# Side-chain chemistry at a nanobody interface with ribonuclease VapC

The site considered here, on the actinomycete ribonuclease VapC, poses a problem of mixed chemistry. Its helices expose small and aliphatic side chains, while histidines, carboxylates and lysines lie close by. A binder has to cover the nonpolar surface while accommodating polar groups that pay a price for losing their water.

The target sequence is: MIVLDPSVALAALTGHTRARHAIVDRRLLAPAHIDVELTHALRGLTLGGHIGPTDAHRILDIWRSLAIDRLPLQPLLPRIWELRDNLTGYDAAFVAAAEAHGVPLVTADKKLAAATGPRCAIHLIPS

The starting binder, a 118-residue nanobody, is: EVQLVESGGGLVQPGGSLRLSCAASGYISSIFVTGWYRQAPGKGREFVAAIFFYGFTRYADSVKGRFTISRDNSKNTVYLQMNSLRAEDTAVYYCAAFLMREWDITYWGQGTQVTVSS

Modelled complex:
Amino acid sequence: MIVLDPSVALAALTGHTRARHAIVDRRLLAPAHIDVELTHALRGLTLGGHIGPTDAHRILDIWRSLAIDRLPLQPLLPRIWELRDNLTGYDAAFVAAAEAHGVPLVTADKKLAAATGPRCAIHLIPS
Amino acid sequence: EVQLVESGGGLVQPGGSLRLSCAASGYISSIFVTGWYRQAPGKGREFVAAIFFYGFTRYADSVKGRFTISRDNSKNTVYLQMNSLRAEDTAVYYCAAFLMREWDITYWGQGTQVTVSS
Repeated sequence: MIVLDPSVALAALTGHTRARHAIVDRRLLAPAHIDVELTHALRGLTLGGHIGPTDAHRILDIWRSLAIDRLPLQPLLPRIWELRDNLTGYDAAFVAAAEAHGVPLVTADKKLAAATGPRCAIHLIPS
Repeated sequence: EVQLVESGGGLVQPGGSLRLSCAASGYISSIFVTGWYRQAPGKGREFVAAIFFYGFTRYADSVKGRFTISRDNSKNTVYLQMNSLRAEDTAVYYCAAFLMREWDITYWGQGTQVTVSS
């Protein structure tokens, strides 16, 4: 069981084999805001010309079909606030979710993986 | 903040080759994809090629087979090898980076001129 962040989700959905292997046959958890963050990232990739609109639509359809346990944010807010000096609130929500469930956070973002303050294991997917 | 600096542009004859470089500095650990774009006089900016942080590459149809994007992580540099250049490849070439953290901010270099003429 792992907490998934948008960087790994997007990497897996756009073709990263090691990111796909990190999430296949795993129970996936995420704070509920992940859906908006992933959709916003797809918007940015599409507007920047990095993926086509047809591919973005297909990726969103796949994302909607994935079995992911969405976690409510309200119980996480005190820990998110504690992390405010180290992480954005968006990133801290993933850390707080992983801590609360005693599971690893999986990310492709080296800056998040190197942050001080988290008390959960953070697994960095290689480039 | 990420800073991107392009180099390697110049004047070349049709059929010739150039290699463009895009050197990245600053908070580069969060780059999701780096791309090359070009803008000819009087035209919009168009996609040329991209390389994702995990090595996957994409190309515009007009450059497939002639251009190759690559990356040297030890130098934090992305390259565009342009072979079999044609007059229609004449443009200002821009490097751009899209980051994992903001997901909606693209950082752009200043551009480098490529001119293909006899």

Numbering is sequential along each chain and follows no antibody scheme. All structures are predicted, and effects on binding are computed from them rather than measured. Each mutant is made from and compared with the reference, the best design so far, which at first is the starting nanobody. Mutations are always in the binder, and the partners they contact belong to the target.

## The nonpolar centre of the site

The first mutant combines Phe32Met, Phe52Thr, Tyr54Val and Trp103Tyr. In CDR1, Phe32 rests on the target's Leu10, Ala11 and Leu45. In CDR2, Phe52 lies loosely near Thr14, to which Tyr54 hydrogen-bonds. Trp103 of CDR3 covers Pro6, Ser7, Leu10 and Ala41 and hydrogen-bonds to Glu37. Predicted binding is greatly reduced, and no reliable complex emerges. Shrinking or removing so many rings probably leaves too little surface in contact, although no single mutation can be blamed.

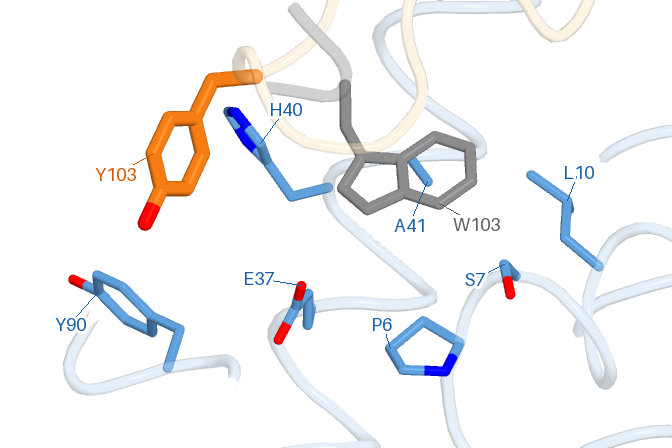
Trp103Tyr is laid onto the earlier pose near target Pro6, Leu10 and Glu37, with the old side chain gray, the new one orange and target residues blue. Throughout, dashed lines are the polar contacts of just the one model drawn; a bond that most other predictions lack is treated as absent in the text.

Phe53Tyr and Phe98Tyr each add a hydroxyl. Phe53 of CDR2 touches the target's Ala11, His16, Ala108 and Ser127, and Phe98 of CDR3 lies against Gly44, Leu45 and His50. This mutant is predicted to bind worse. Tyr98 gains a hydrogen bond to the Ala41 backbone, but Tyr53 leaves Ala108, Trp103 loses Glu37, and the salt bridge from binder Arg58 to target Asp55 disappears. Making room for the hydroxyls may cost more than the new bond repays.

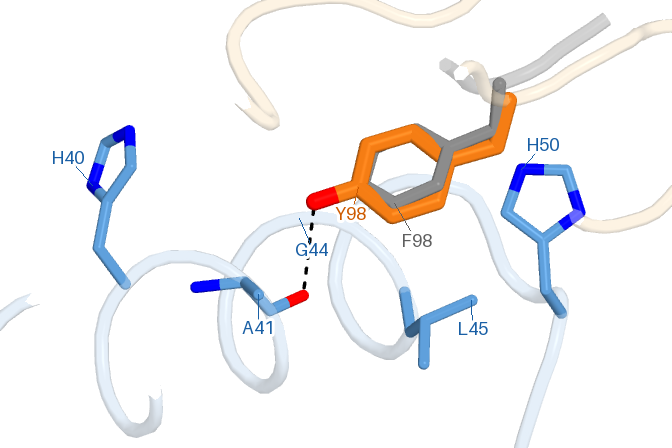
Phe98Tyr is shown with target Ala41, Gly44, Leu45 and His50.

Phe32Leu alters the ring on the target's Leu10, Ala11 and Leu45, while Met100Trp enlarges a CDR3 residue lying along Ser7, Ala108 and Asp109. Predicted affinity falls sharply, with no dependable pose. Leucine may underfill its site, or the rigid indole may not fit where methionine can bend.

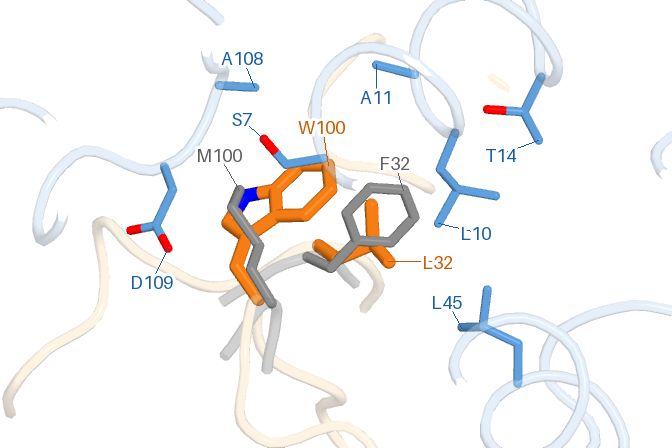
Met100Trp and Phe32Leu appear beside target Ser7, Leu10, Leu45 and Asp109.

## CDR1 and CDR2

Ser29Gly and Phe56Leu change peripheral residues: Ser29 only grazes the target's Lys110 and Lys111, and Phe56 grazes Thr14. Predicted binding is improved, and both mutations enter the reference. Gly29 sits lightly against Ala108, Asp109 and Lys110, and Leu56 still just reaches Thr14. The contacts do not explain the gain, though glycine may let CDR1 settle more comfortably.

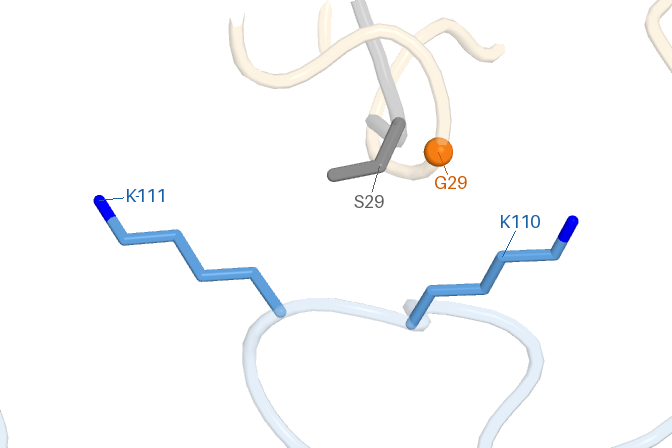
Ser29Gly is drawn next to target Lys110 and Lys111.

Gly35Leu adds a side chain at the fringe of the target's His50. Its companion, Tyr54Leu, replaces a ring that lies on Ala11, Gly15 and His16 and hydrogen-bonds to both the side chain and backbone of Thr14. The modelled interaction gets much weaker, and no convincing pose is found. Leucine cannot make those side-chain hydrogen bonds, and at position 35 it may cause crowding.

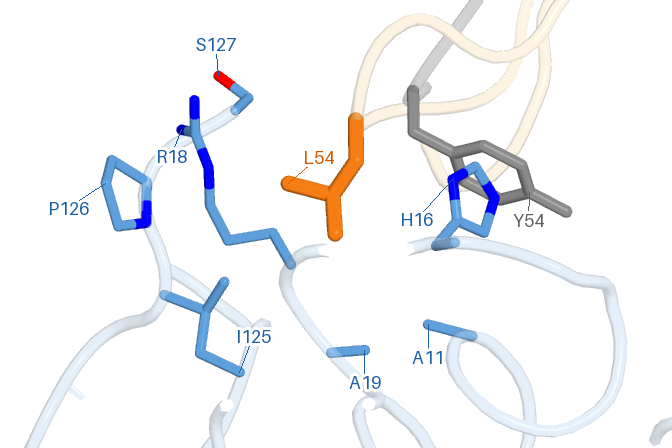
Tyr54Leu is shown among target Ala11, His16 and Ser127.

Tyr54Leu recurs with Tyr27Phe, Val33Ile and Gly35Thr. In the reference, Tyr27 leans on the target's Lys111, Val33 rests on His50 and Gly35 skirts it. Predicted affinity falls. Ile33 keeps His50 and Thr35 hydrogen-bonds to it, but Phe27 drifts from Lys111, Leu54 touches His16 and Ser127 without bonding to Thr14, and binder Ser30 loses its bond to Asp109. These losses seem to outweigh the gains. Since a complex still forms with Leu54, Leu35 probably contributed to the preceding result.

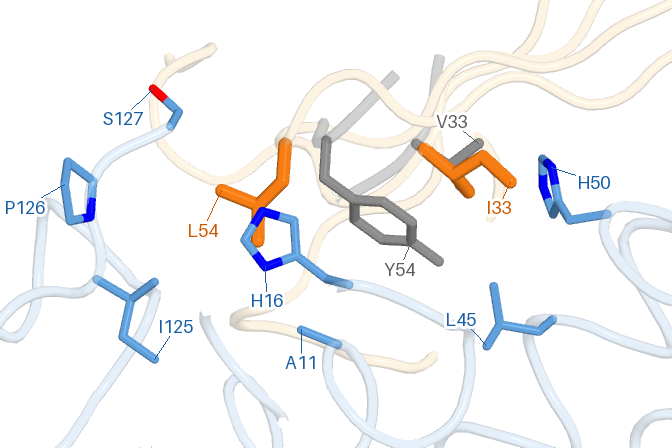
Tyr54Leu and Val33Ile are seen with target His16, His50 and Ser127.

## CDR3 and the target's helices

Phe52Met replaces a ring with only glancing contacts to the target's Thr14, His50 and Ile51, and Phe98Pro replaces the one on Gly44 and Leu45. Predicted binding is reduced. Met52 settles on Thr14 and Pro98 reaches Leu45 and His50, but the contact with Gly44 goes, and Trp103 slips off Pro6. Glycine leaves a helix backbone exposed, and a flat ring plausibly covers it better than proline can.

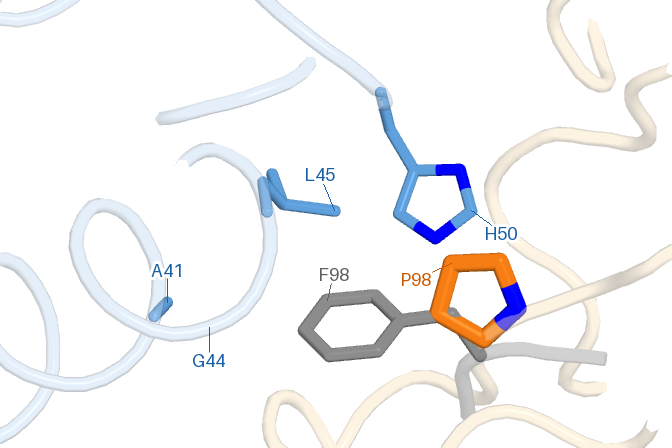
Phe98Pro is drawn against target Gly44, Leu45 and His50.

Phe98Pro is next combined with Gly29Leu, Tyr54Ile and Trp103Phe. These affect the binder's light contact near Lys110, its hydrogen bonds to Thr14 and its broad cover from Pro6 to Ala41. The mutant is predicted to bind far worse and has no trustworthy pose. As in the first mutant, reducing several aromatic side chains together is a likely cause.

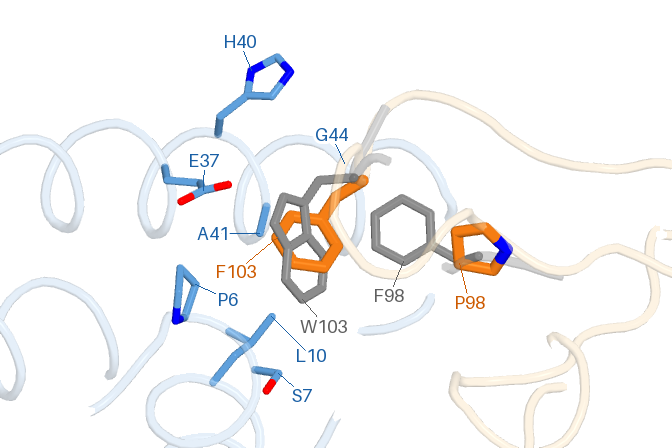
Trp103Phe and Phe98Pro are laid onto the earlier pose near target Pro6, Leu10, Glu37 and Gly44.

Phe98Val and Met100Phe take a ring away from the target's Gly44 and Leu45 and place one at the site formed by Ser7, Ala108 and Asp109. The modelled interaction gets weaker. Phe100 keeps methionine's partners, whereas Val98, like proline, touches Leu45 and His50 but misses Gly44. Binder Ser30 and Tyr37 lose hydrogen bonds to Asp109 and Gly48. Despite new bonds to Gly49 and His50, the binder appears to shift into a poorer fit.

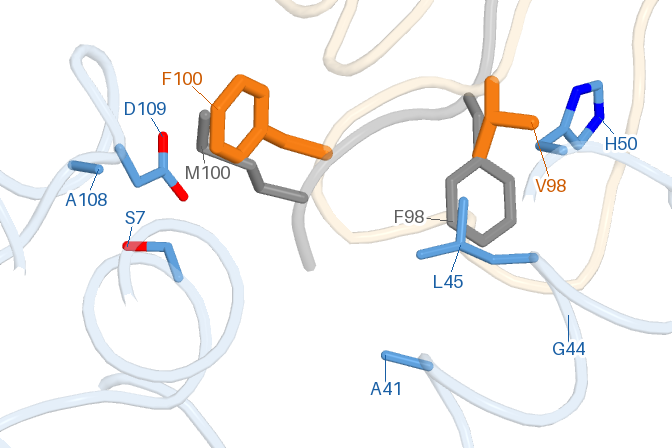
Met100Phe and Phe98Val are shown with target Ser7, Gly44, Leu45 and Asp109.

Val33Trp enlarges the residue on the target's His50, and Met100Glu puts a charge where methionine meets Ser7, Ala108 and Asp109. Predicted affinity falls steeply, and the complex cannot be modelled with confidence. Crowding at His50 and repulsion from Asp109 are both plausible.

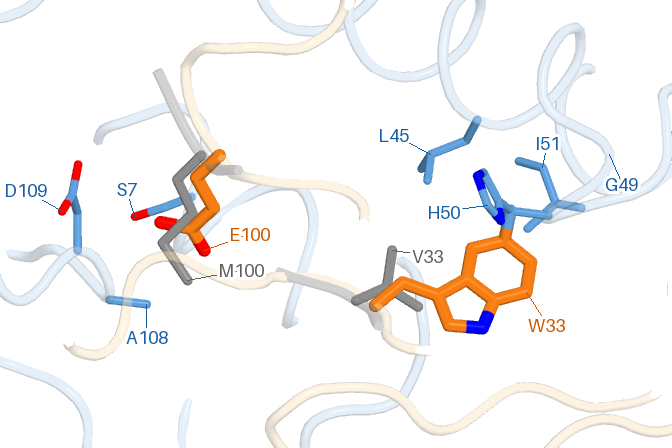
Met100Glu and Val33Trp appear near target His50, Ala108 and Asp109.

Gly29Phe adds a ring beside the target's Lys110, and Phe98Arg removes the one on Gly44 and Leu45. This pair is predicted to bind worse. Phe29 lies against Lys110, and Arg98 touches Gly44 and hydrogen-bonds to its backbone, but it abandons Leu45, and Trp103 again loses Pro6. As with Tyr98, an added hydrogen bond does not seem to compensate for disturbed packing.

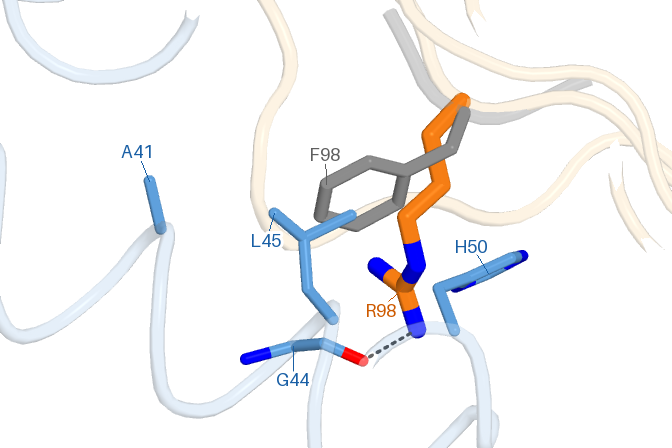
Phe98Arg is drawn with target Ala41, Gly44 and Leu45.

## The charged rim

Glu102Asp and Asp104Glu exchange side-chain lengths in CDR3 without altering charge. Glu102 has no stable partner, and Asp104 touches the target's His40. Predicted binding is greatly improved, and this mutant becomes the reference. Asp102 now brushes His40, while Glu104 makes no lasting contact. So little contact cannot account for the gain, which may instead reflect the conformation of the loop.

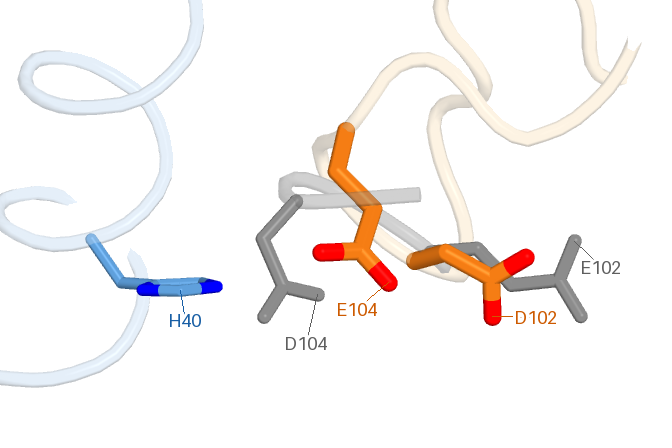
Asp104Glu and Glu102Asp are shown beside target His40.

Another mutant carries Gly29Pro, Arg58Lys, Phe98Pro and Ile105Asp. Gly29 now forms a backbone-to-backbone hydrogen bond with the target's Lys110, Arg58 bonds to the His50 backbone, Phe98 covers Gly44, Leu45 and His50, and Ile105 grazes His50. The modelled interaction gets far weaker, leaving no credible pose. Proline restricts the backbone and lacks an amide hydrogen, so it could disrupt either loop, but the other mutations may share the cost.

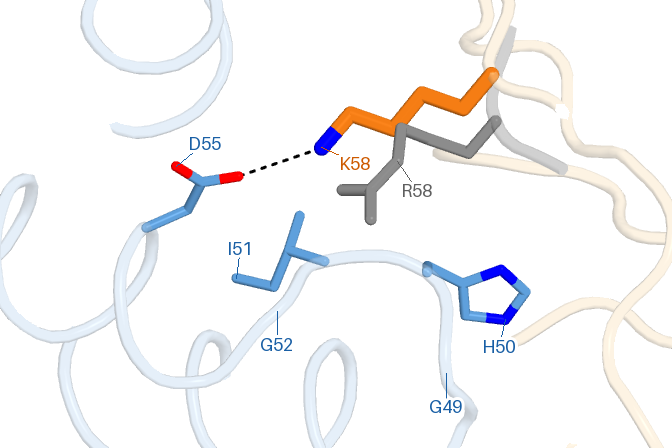
Arg58Lys is seen near target His50, Ile51 and Asp55.

Arg58Gln and Arg101Phe remove two positive charges. Arg58 lies on the target's His50. Arg101, which began with salt bridges to Asp91 and Asp109, is now notable only for sitting near the like charge of Lys111. Predicted binding is greatly reduced. Gln58 keeps the backbone bond to His50 but not the packing, and Phe101 rests on Lys111, while Trp103 loses Pro6 and Ser7. Any relief of repulsion may be outweighed by displacement of the tryptophan.

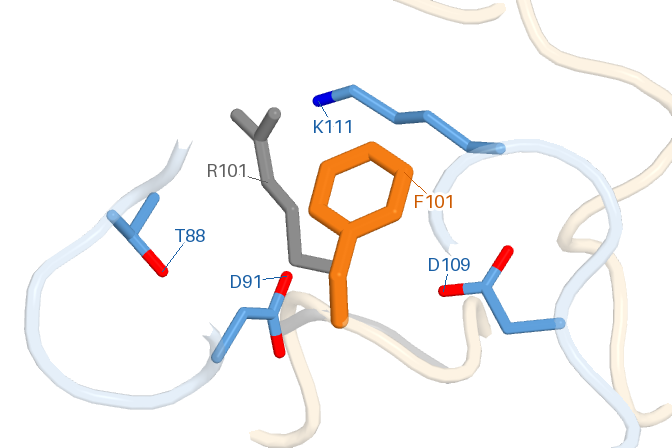
Arg101Phe is drawn among target Asp91, Asp109 and Lys111.

Tyr27Glu and Arg101Gly both change residues beside the target's Lys111, which the tyrosine touches and the arginine approaches with a like charge. Predicted binding is essentially unchanged, so the reference stands. Glu27 forms a salt bridge with Lys111, and Gly101 just reaches Glu37. The charges look better matched, but exposed salt bridges often yield little, and glycine's flexibility may offset any benefit.

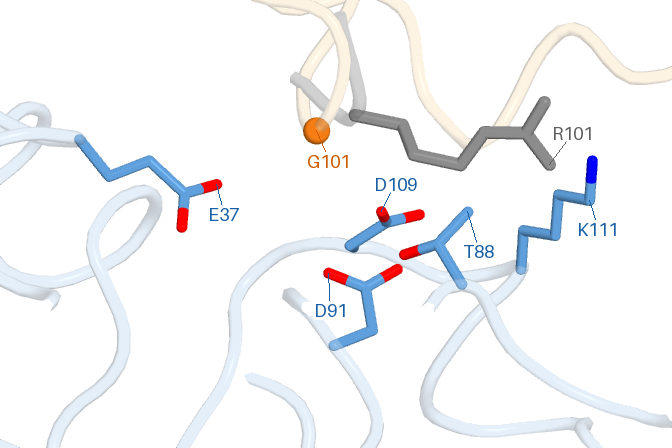
Arg101Gly is shown with target Glu37, Asp109 and Lys111.

## Around the target's His50

Tyr27Glu and Arg101Gly, again flanking Lys111, are joined by Val33Thr and Thr106Ser. Val33 rests on the target's His50, and Thr106 has no persistent partner. Predicted affinity rises, and all four mutations are carried forward. The Glu27 salt bridge returns, Thr33 hydrogen-bonds to His50, and Ser106 remains unengaged. Comparison with the previous mutant points to the two added mutations. Threonine, which offers the imidazole a hydroxyl within a valine-like shape, is the likelier contributor, though it is not tested alone.

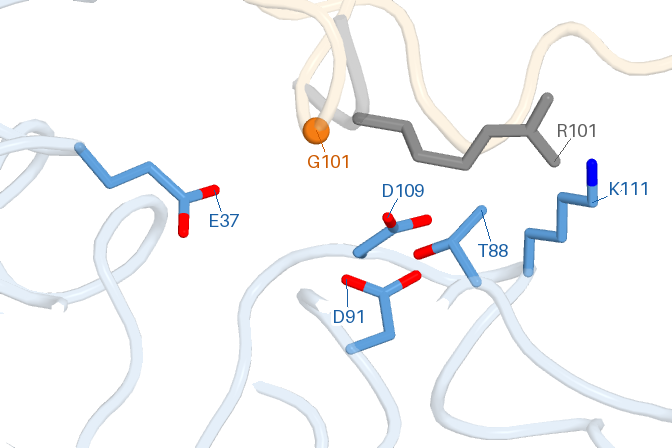
Arg101Gly in this mutant appears near target Glu37, Asp91 and Lys111.

Thr33Val removes that hydroxyl from the target's His50, and Met100Lys introduces a positive charge along Ser7, Ala108 and Asp109. The mutant is predicted to bind worse. Val33 returns to simple packing, and Lys100 bonds to the Ala108 backbone without forming a salt bridge to Asp109. Although CDR3 gains contacts with His40, Gly29 and Ser30 lose their bonds to Lys110 and Asp109, and Phe32 leaves Leu45. A loosening of CDR1 by either mutation could explain the result.

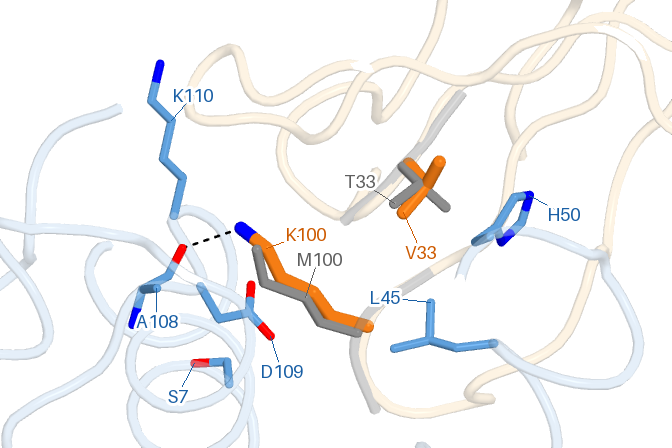
Met100Lys and Thr33Val are shown with target His50, Ala108 and Asp109.

Ser30Thr adds a methyl group to the residue that hydrogen-bonds to the target's Asp109, and Ala50Trp enlarges a CDR2 residue touching His50. The modelled interaction gets weaker. Thr30 contacts Lys111 and no longer bonds to Asp109. Trp50 lies on His50, but binder Phe47 loses its own contact there. The indole seems to replace existing packing, leaving little to offset the lost bond.

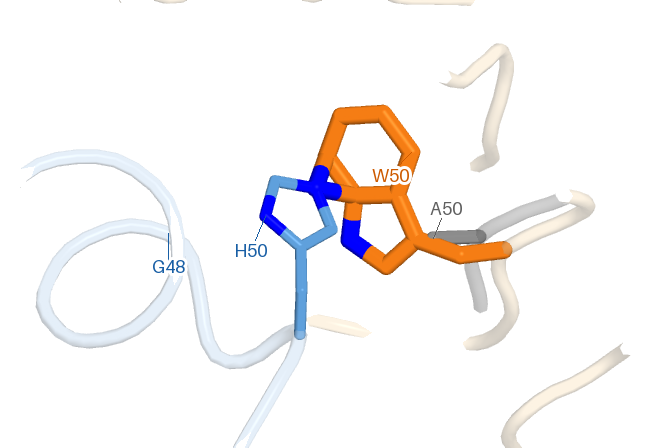
Ala50Trp is drawn beside target Gly48 and His50.

## The interface as a whole

The best design carries Tyr27Glu, Ser29Gly, Val33Thr, Phe56Leu, Arg101Gly, Glu102Asp, Asp104Glu and Thr106Ser. It is predicted to bind far better than the starting nanobody, with a confidently modelled interface.

Its sequence is: EVQLVESGGGLVQPGGSLRLSCAASGEIGSIFTTGWYRQAPGKGREFVAAIFFYGLTRYADSVKGRFTISRDNSKNTVYLQMNSLRAEDTAVYYCAAFLMGDWEISYWGQGTQVTVSS

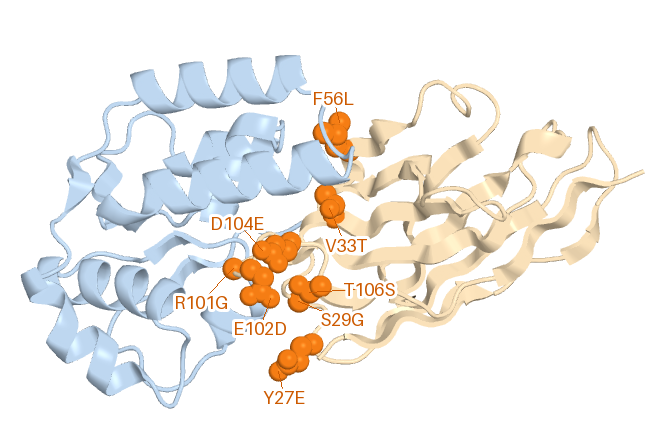
The final complex has the target in pale blue, the binder in pale orange and side chains that differ from the start as orange spheres.

The predictions favor keeping the binder's nonpolar core: Trp103 across the target's Pro6, Leu10, Glu37 and Ala41, Phe32 on Leu10, Ala11 and Leu45, and Phe98 on Gly44 and Leu45. Phe53 and Tyr54 cover Ala11 and His16, with the tyrosine bonding to Thr14, and flexible, uncharged Met100 follows Ser7, Ala108 and Asp109. Every mutant that alters these residues is predicted to bind worse, although none isolates a single mutation.

Around this core, the predictions favor well-placed polar groups: binder Thr33 and framework Tyr37 for the target's His50, Ser30 for Asp109, and the Gly29 backbone for Lys110. Glu27 complements Lys111 but shows no clear benefit when paired only with Gly101. Asp102 and Glu104 are favored together, for reasons the contacts leave open. The models argue against bulky residues at binder positions 33, 35 and 50, a charge at 100, proline at 29 or 98, and new hydrogen bonds gained at the expense of the aromatic packing.